Side-chain changes in a minibinder against a Knr4/Smi1-like protein

The target was a Knr4/Smi1-like domain-containing protein. Its binding site was a largely aromatic and aliphatic patch assembled from strands, loops and helices, with several acidic side chains around it.

Target sequence: MGKDEIANLLDSMLDKELEDLDSPSDNDWRELEKKFGCQFPKEFKCFIELMSEYVFPGDILNVSSGKTNGNDTIEFIYDYEMKEGFWKKELIPFYSIGNGDYFCLHSKEGQRTGVYFYFHEEHGVTKEADNFEEWLNQLPTYLN

Starting binder: SERERRRRALKRRRELLHIRIYIYIRQITRLVAEGEEENREDIERLIEDLIEAIEEYEEVVAQM

The 64-residue binder engaged the site mainly through its first helix, with a small contribution from the second. Each round was compared with the baseline, meaning the best design up to that point. All structures and effects described here were predicted by computation, and none was measured experimentally.

The first round made Arg26Phe in the binder's first helix, which was predicted to be damaging. The arginine had formed a salt bridge with target Glu128, something phenylalanine cannot do. The variant could not be placed reliably on the target, so blaming the lost charge pair is an inference.

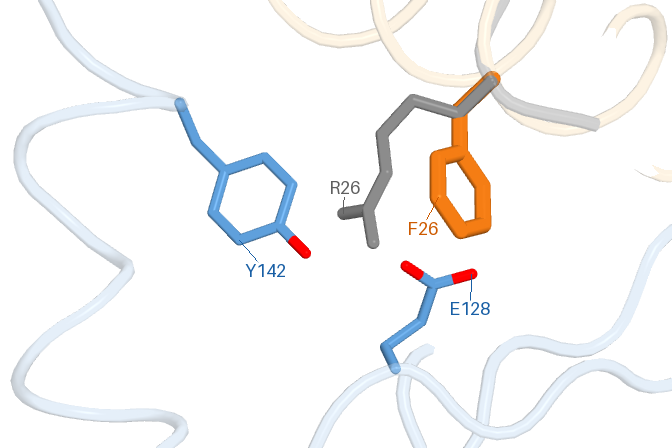
Arg26Phe overlaid on the earlier design's pose near target Glu128 and Tyr142, with the old side chain gray, the new one orange and target residues blue. Throughout, dashed lines are the polar contacts of just the one model drawn; the description keeps to bonds found in a majority of the models.

Gln27Thr, one position along, was predicted to be tolerated, and the baseline stayed. Threonine still touched target Phe119 but no longer reached Thr126, and binder Arg30 lost its salt bridge to target Glu128, with little net effect.

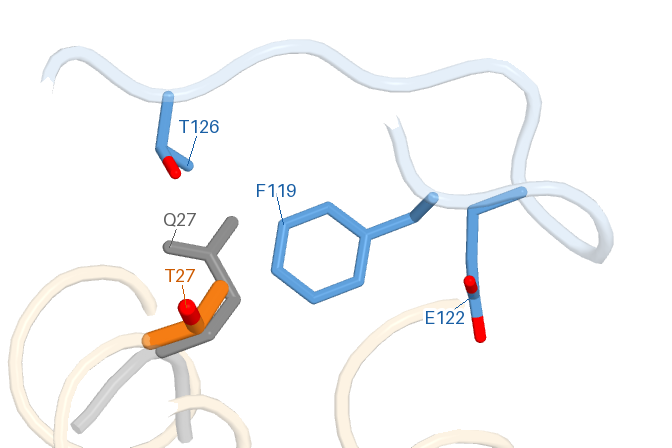
Gln27Thr beside target Phe119, Glu122 and Thr126.

With Ile19Phe, predicted binding was weaker. The isoleucine, midway along the first helix, had rested against target Phe103, Tyr142 and Leu143. No dependable bound arrangement emerged for the variant, but a rigid ring may have been too bulky for that hydrophobic spot.

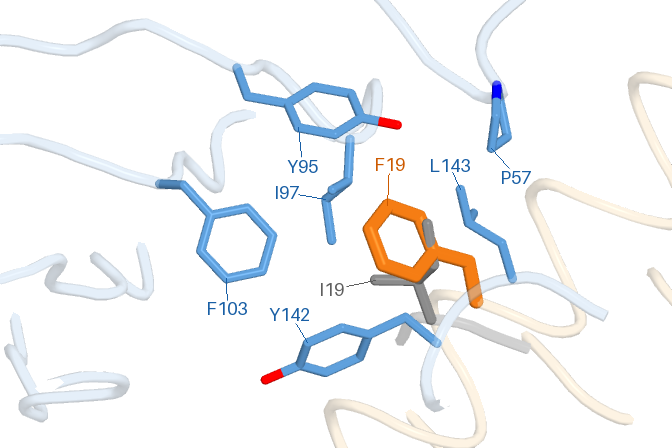
Ile19Phe among target Tyr95, Ile97, Phe103, Tyr142 and Leu143.

The next round combined Ile19Leu and Ile23Met, and predicted binding was far stronger, making this the new baseline. Leu19 kept target Phe103 and Tyr142 while exchanging Leu143 for Tyr95 and Ile97. Met23 retained target Phe103, Phe117, Phe119 and Tyr142 and added Glu128. Among the shifts elsewhere, binder Gln27 gained a hydrogen bond to target Glu122. Leucine and methionine lack isoleucine's branch next to the backbone, which may have suited both the helix and the aromatic surface, though neither mutation could be credited separately.

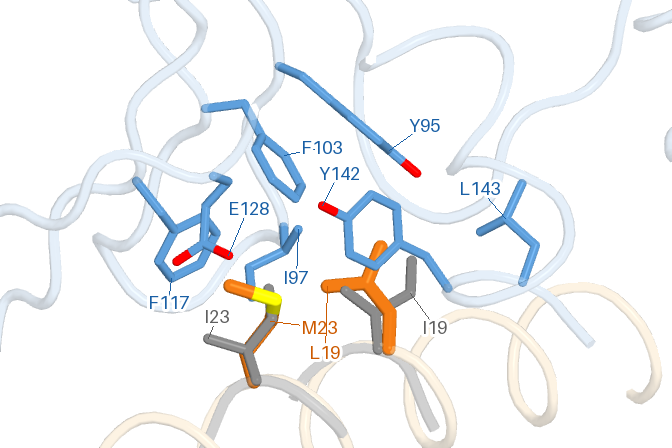
Ile19Leu and Ile23Met with target Tyr95, Ile97, Phe103, Phe117, Glu128 and Tyr142.

At the same positions, Leu19Met with Met23Arg was predicted to be severely damaging, and no trustworthy complex was obtained. Putting a charge among the target's aromatic rings was a plausible cause, but the loss of leucine's fit could also have contributed.

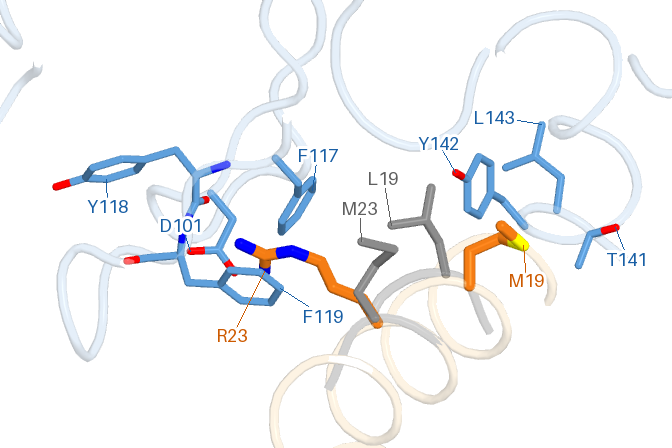
Leu19Met and Met23Arg overlaid on the earlier design's pose near target Phe117, Phe119, Tyr142 and Leu143.

His18Leu made predicted binding much weaker. The histidine had hydrogen-bonded to the backbone of target Tyr142 and Asn144, at the end of that chain. Leucine has no polar side-chain atoms to do this, and it found no lasting contact instead.

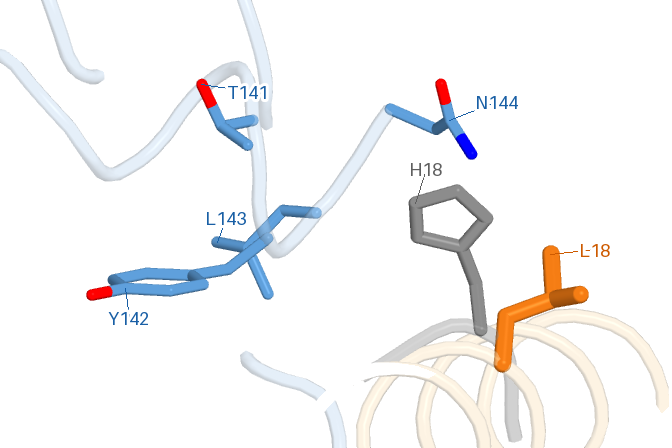
His18Leu beside target Thr141, Tyr142, Leu143 and Asn144.

On the second helix, Leu46Lys was predicted to be damaging. Packing against target Glu122 gave way to a salt bridge with Glu121, while binder Arg20 and Asp49 lost their packing against target Asn99 and Glu121, respectively. The new charge pair apparently did not repay those losses.

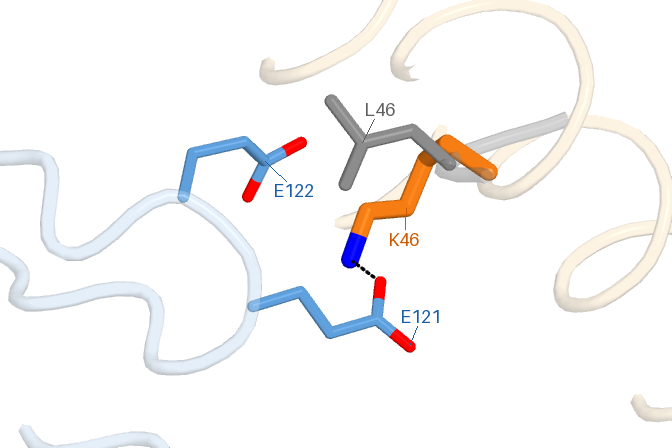
Leu46Lys with target Glu121 and Glu122.

Leu31Ile left predicted binding essentially unchanged and was not kept. This first-helix leucine had only grazed target Glu122, and isoleucine made no persistent contact, so there was probably little at stake.

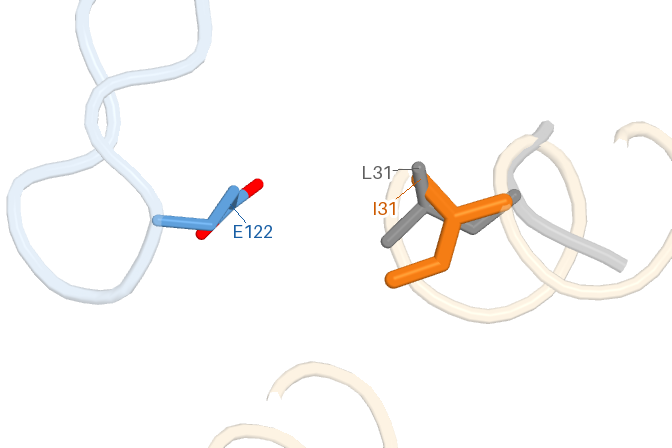
Leu31Ile near target Glu122.

Glu15Trp and Gln27Met came together, and predicted binding was weaker. Tryptophan kept target Pro57 and added Leu143, while methionine stayed on target Phe119 without glutamine's hydrogen bond to Glu122. Binder Arg45 gained a salt bridge to target Glu121, but binder Lys11 lost its own to target Asp15, and binder Met23 came away from target Tyr142. Either mutation could have been responsible.

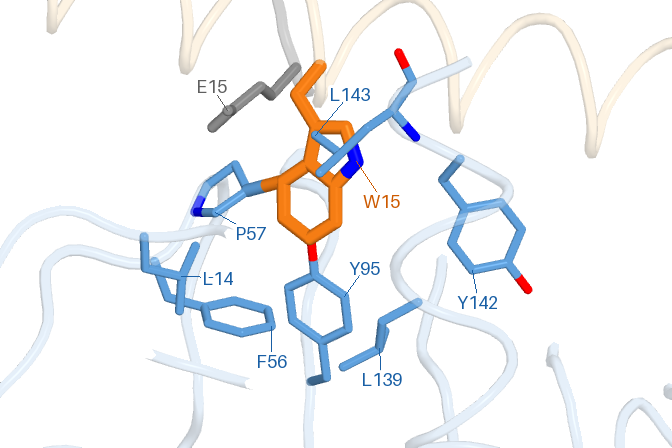
Glu15Trp among target Leu14, Phe56, Pro57, Tyr95 and Leu143.

Arg26Lys was predicted to be advantageous and joined the baseline. Both residues formed a salt bridge with target Glu128, so the contacts did not explain the gain. Taken with the phenylalanine result, it suggested that a positive charge suited this position.

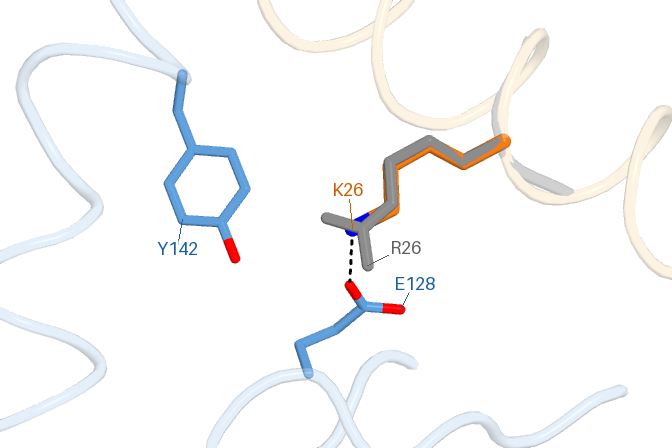
Arg26Lys with target Glu128 and Tyr142.

A helical turn further on, Arg30Ser gave far weaker predicted binding. Arginine had packed against and hydrogen-bonded to target Thr126 while pairing with Glu128, and serine was apparently too short to reach either. Binder Tyr24 and Leu46 also lost contact with target Phe119 and Glu122, respectively.

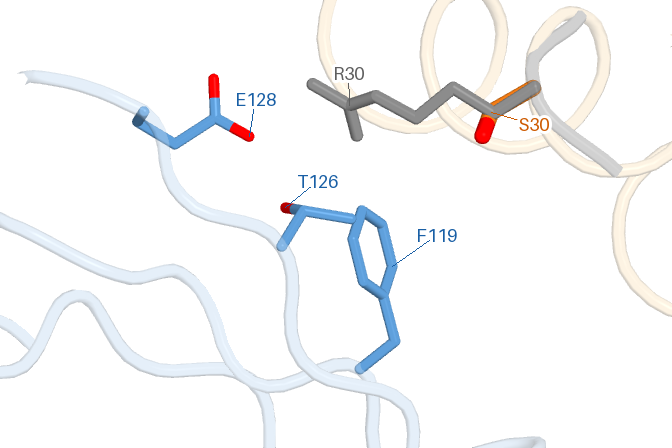
Arg30Ser near target Phe119, Thr126 and Glu128.

Arg12Phe, earlier in the first helix, was predicted to be damaging. Contact moved along a target loop, from Val55 to Phe56 and Pro57. The ring did find hydrophobic partners, so the contacts alone left the decline unexplained.

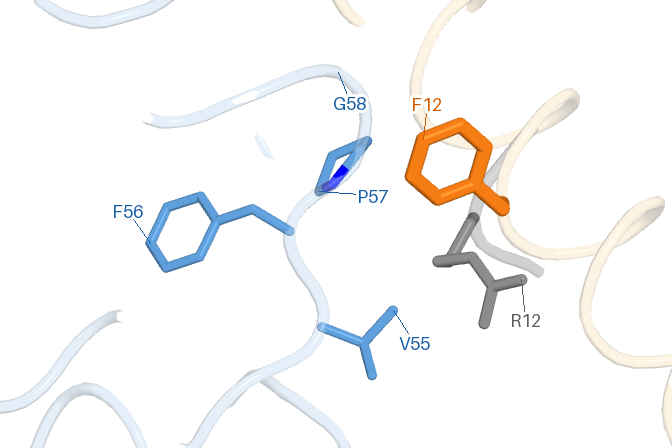
Arg12Phe against target Val55, Phe56, Pro57 and Gly58.

Leu46Phe was predicted to be tolerated but was not carried forward. The ring kept target Glu121 and Glu122 and reached Phe119, while binder Tyr24 lost its own contact with that residue. One aromatic contact may simply have replaced another.

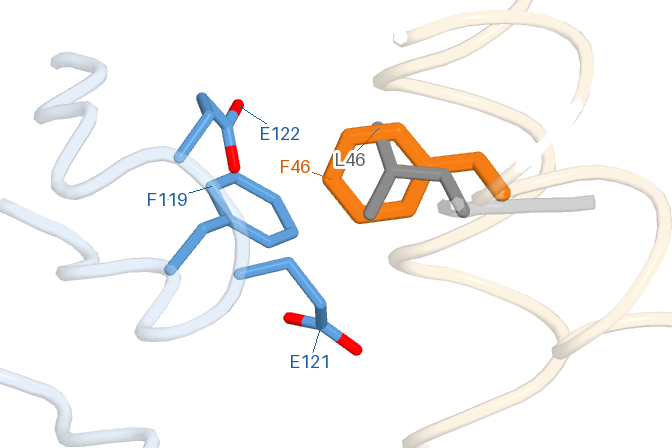
Leu46Phe with target Phe119, Glu121 and Glu122.

Gln27Thr was then tried on the current baseline, and predicted binding was far weaker. Threonine again kept target Phe119, but this time the change removed a hydrogen bond to target Glu122 that the starting design lacked, and binder Met23 slipped off target Phe119. That may be why a previously neutral mutation became costly.

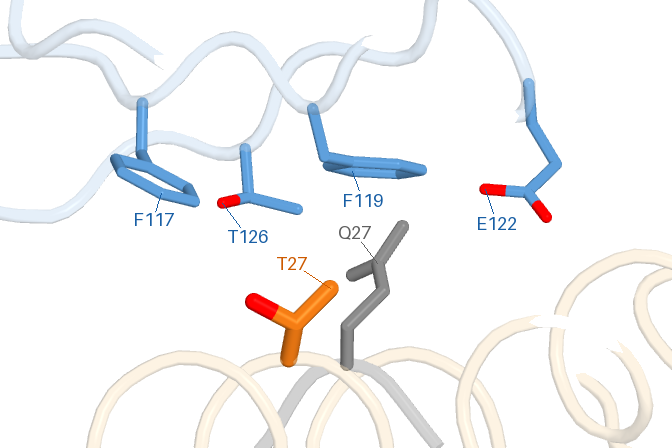
Gln27Thr among target Phe117, Phe119, Glu122 and Thr126.

With Arg12Leu, predicted binding held level and the baseline stayed. Leucine kept target Val55 and added Pro57. Since phenylalanine had lost that valine contact, packing there may have mattered more than charge.

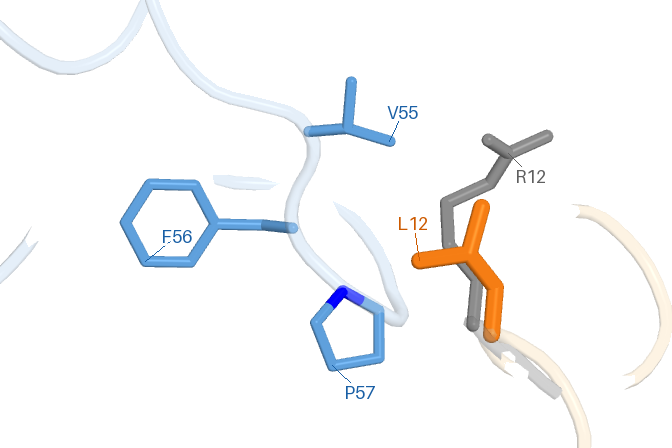
Arg12Leu against target Val55, Phe56 and Pro57.

Glu15Gln strengthened predicted binding and entered the baseline. Glutamine kept target Pro57, added Leu143 and hydrogen-bonded to the backbone of target Met13. Its amide can donate a hydrogen bond where a carboxylate cannot, and shedding a negative charge may also have helped at this acidic site. Nearby, binder Arg7 paired with target Asp15, and binder Lys11 also bonded to the target's Met13 backbone. Further along, binder Gln27 and Arg30 lost their hydrogen bonds to target Glu122 and Thr126.

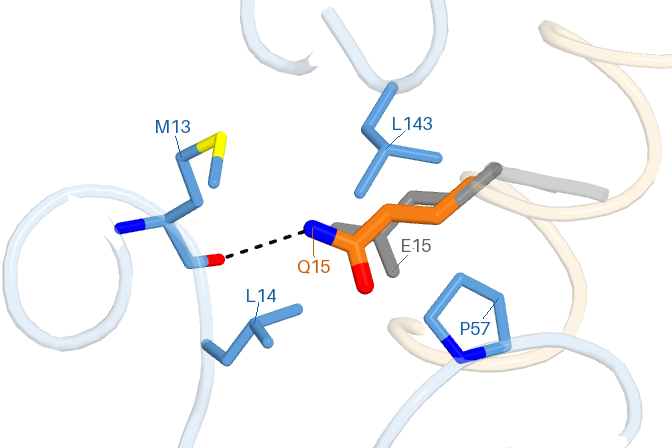
Glu15Gln with target Met13, Leu14, Pro57 and Leu143.

Arg30Gly was predicted to be tolerated, though it was not kept. It removed a salt bridge to target Glu122 and packing against Thr126, while binder Arg8 gained a hydrogen bond to the backbone of target Lys16. The contrast with serine may reflect the changed baseline, in which the arginine had already given up target Glu128 and its hydrogen bond to Thr126.

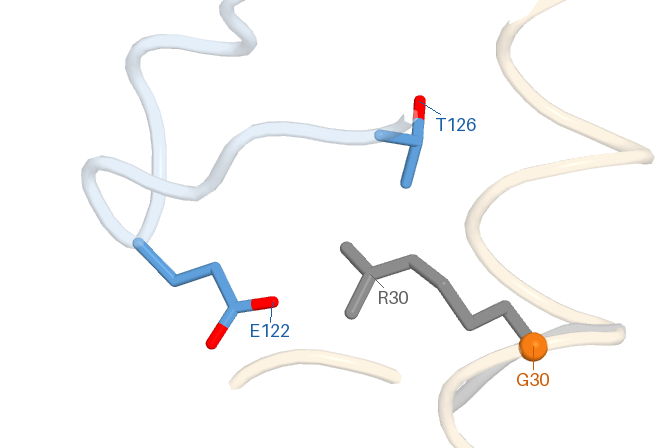
Arg30Gly near target Glu122 and Thr126.

Met23Phe made no appreciable difference to predicted binding, so methionine remained. In this baseline it touched target Phe117 and Glu128, and the ring added Phe103 and Tyr142. The position seemed to have room for a larger hydrophobic group without rewarding it.

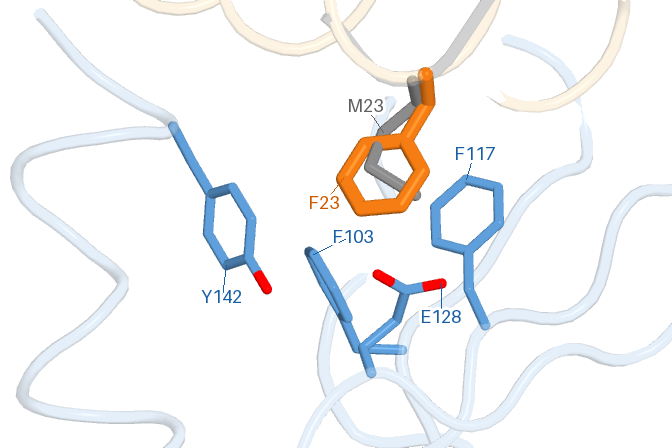
Met23Phe among target Phe103, Phe117, Glu128 and Tyr142.

Arg20Phe was predicted to be damaging. Both side chains lay against target Ile97, but only arginine could hydrogen-bond to its backbone. That loss probably outweighed the restored bond between binder Gln27 and target Glu122.

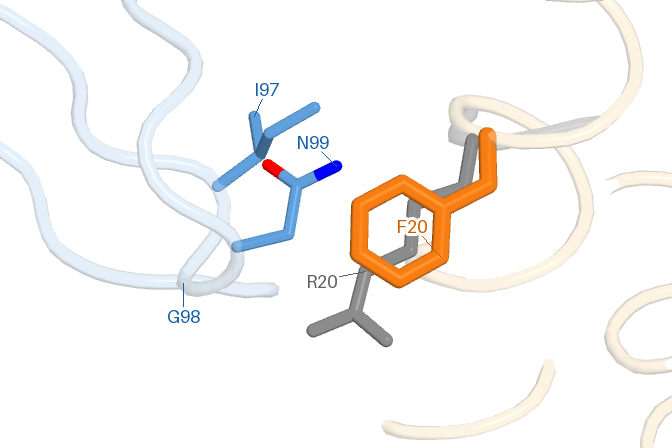
Arg20Phe beside target Ile97, Gly98 and Asn99.

The best design of the series carried Glu15Gln, Ile19Leu, Ile23Met and Arg26Lys. Its interface was modelled with confidence, and its predicted binding was far stronger than that of the starting design.

Final binder: SERERRRRALKRRRQLLHLRIYMYIKQITRLVAEGEEENREDIERLIEDLIEAIEEYEEVVAQM

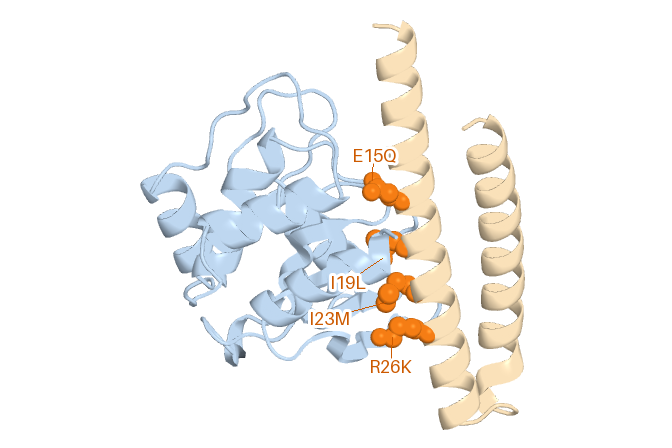
The final complex, with the target pale blue, the binder pale orange and the side chains that differ from the start shown as orange spheres.

Against this target, the predictions favored a helix with a hydrophobic center. Binder Leu19 lay against target Tyr95, Ile97, Phe103, Tyr142 and Leu143, and either methionine or phenylalanine at binder position 23 covered target Phe117. Around that center, they favored side chains able to hydrogen-bond to the target's backbone, namely binder Gln15, His18 and Arg20, along with a lysine at position 26 facing target Glu128.

Binder Gln27 and Arg30 mattered greatly in one background and little in another, so keeping both was the safer choice. Position 12 accepted arginine or leucine, position 31 leucine or isoleucine, and position 46 leucine or phenylalanine. The predictions argued against phenylalanine at binder positions 12, 19, 20 and 26, leucine at 18 and lysine at 46, and against the pairs Leu19Met with Met23Arg and Glu15Trp with Gln27Met.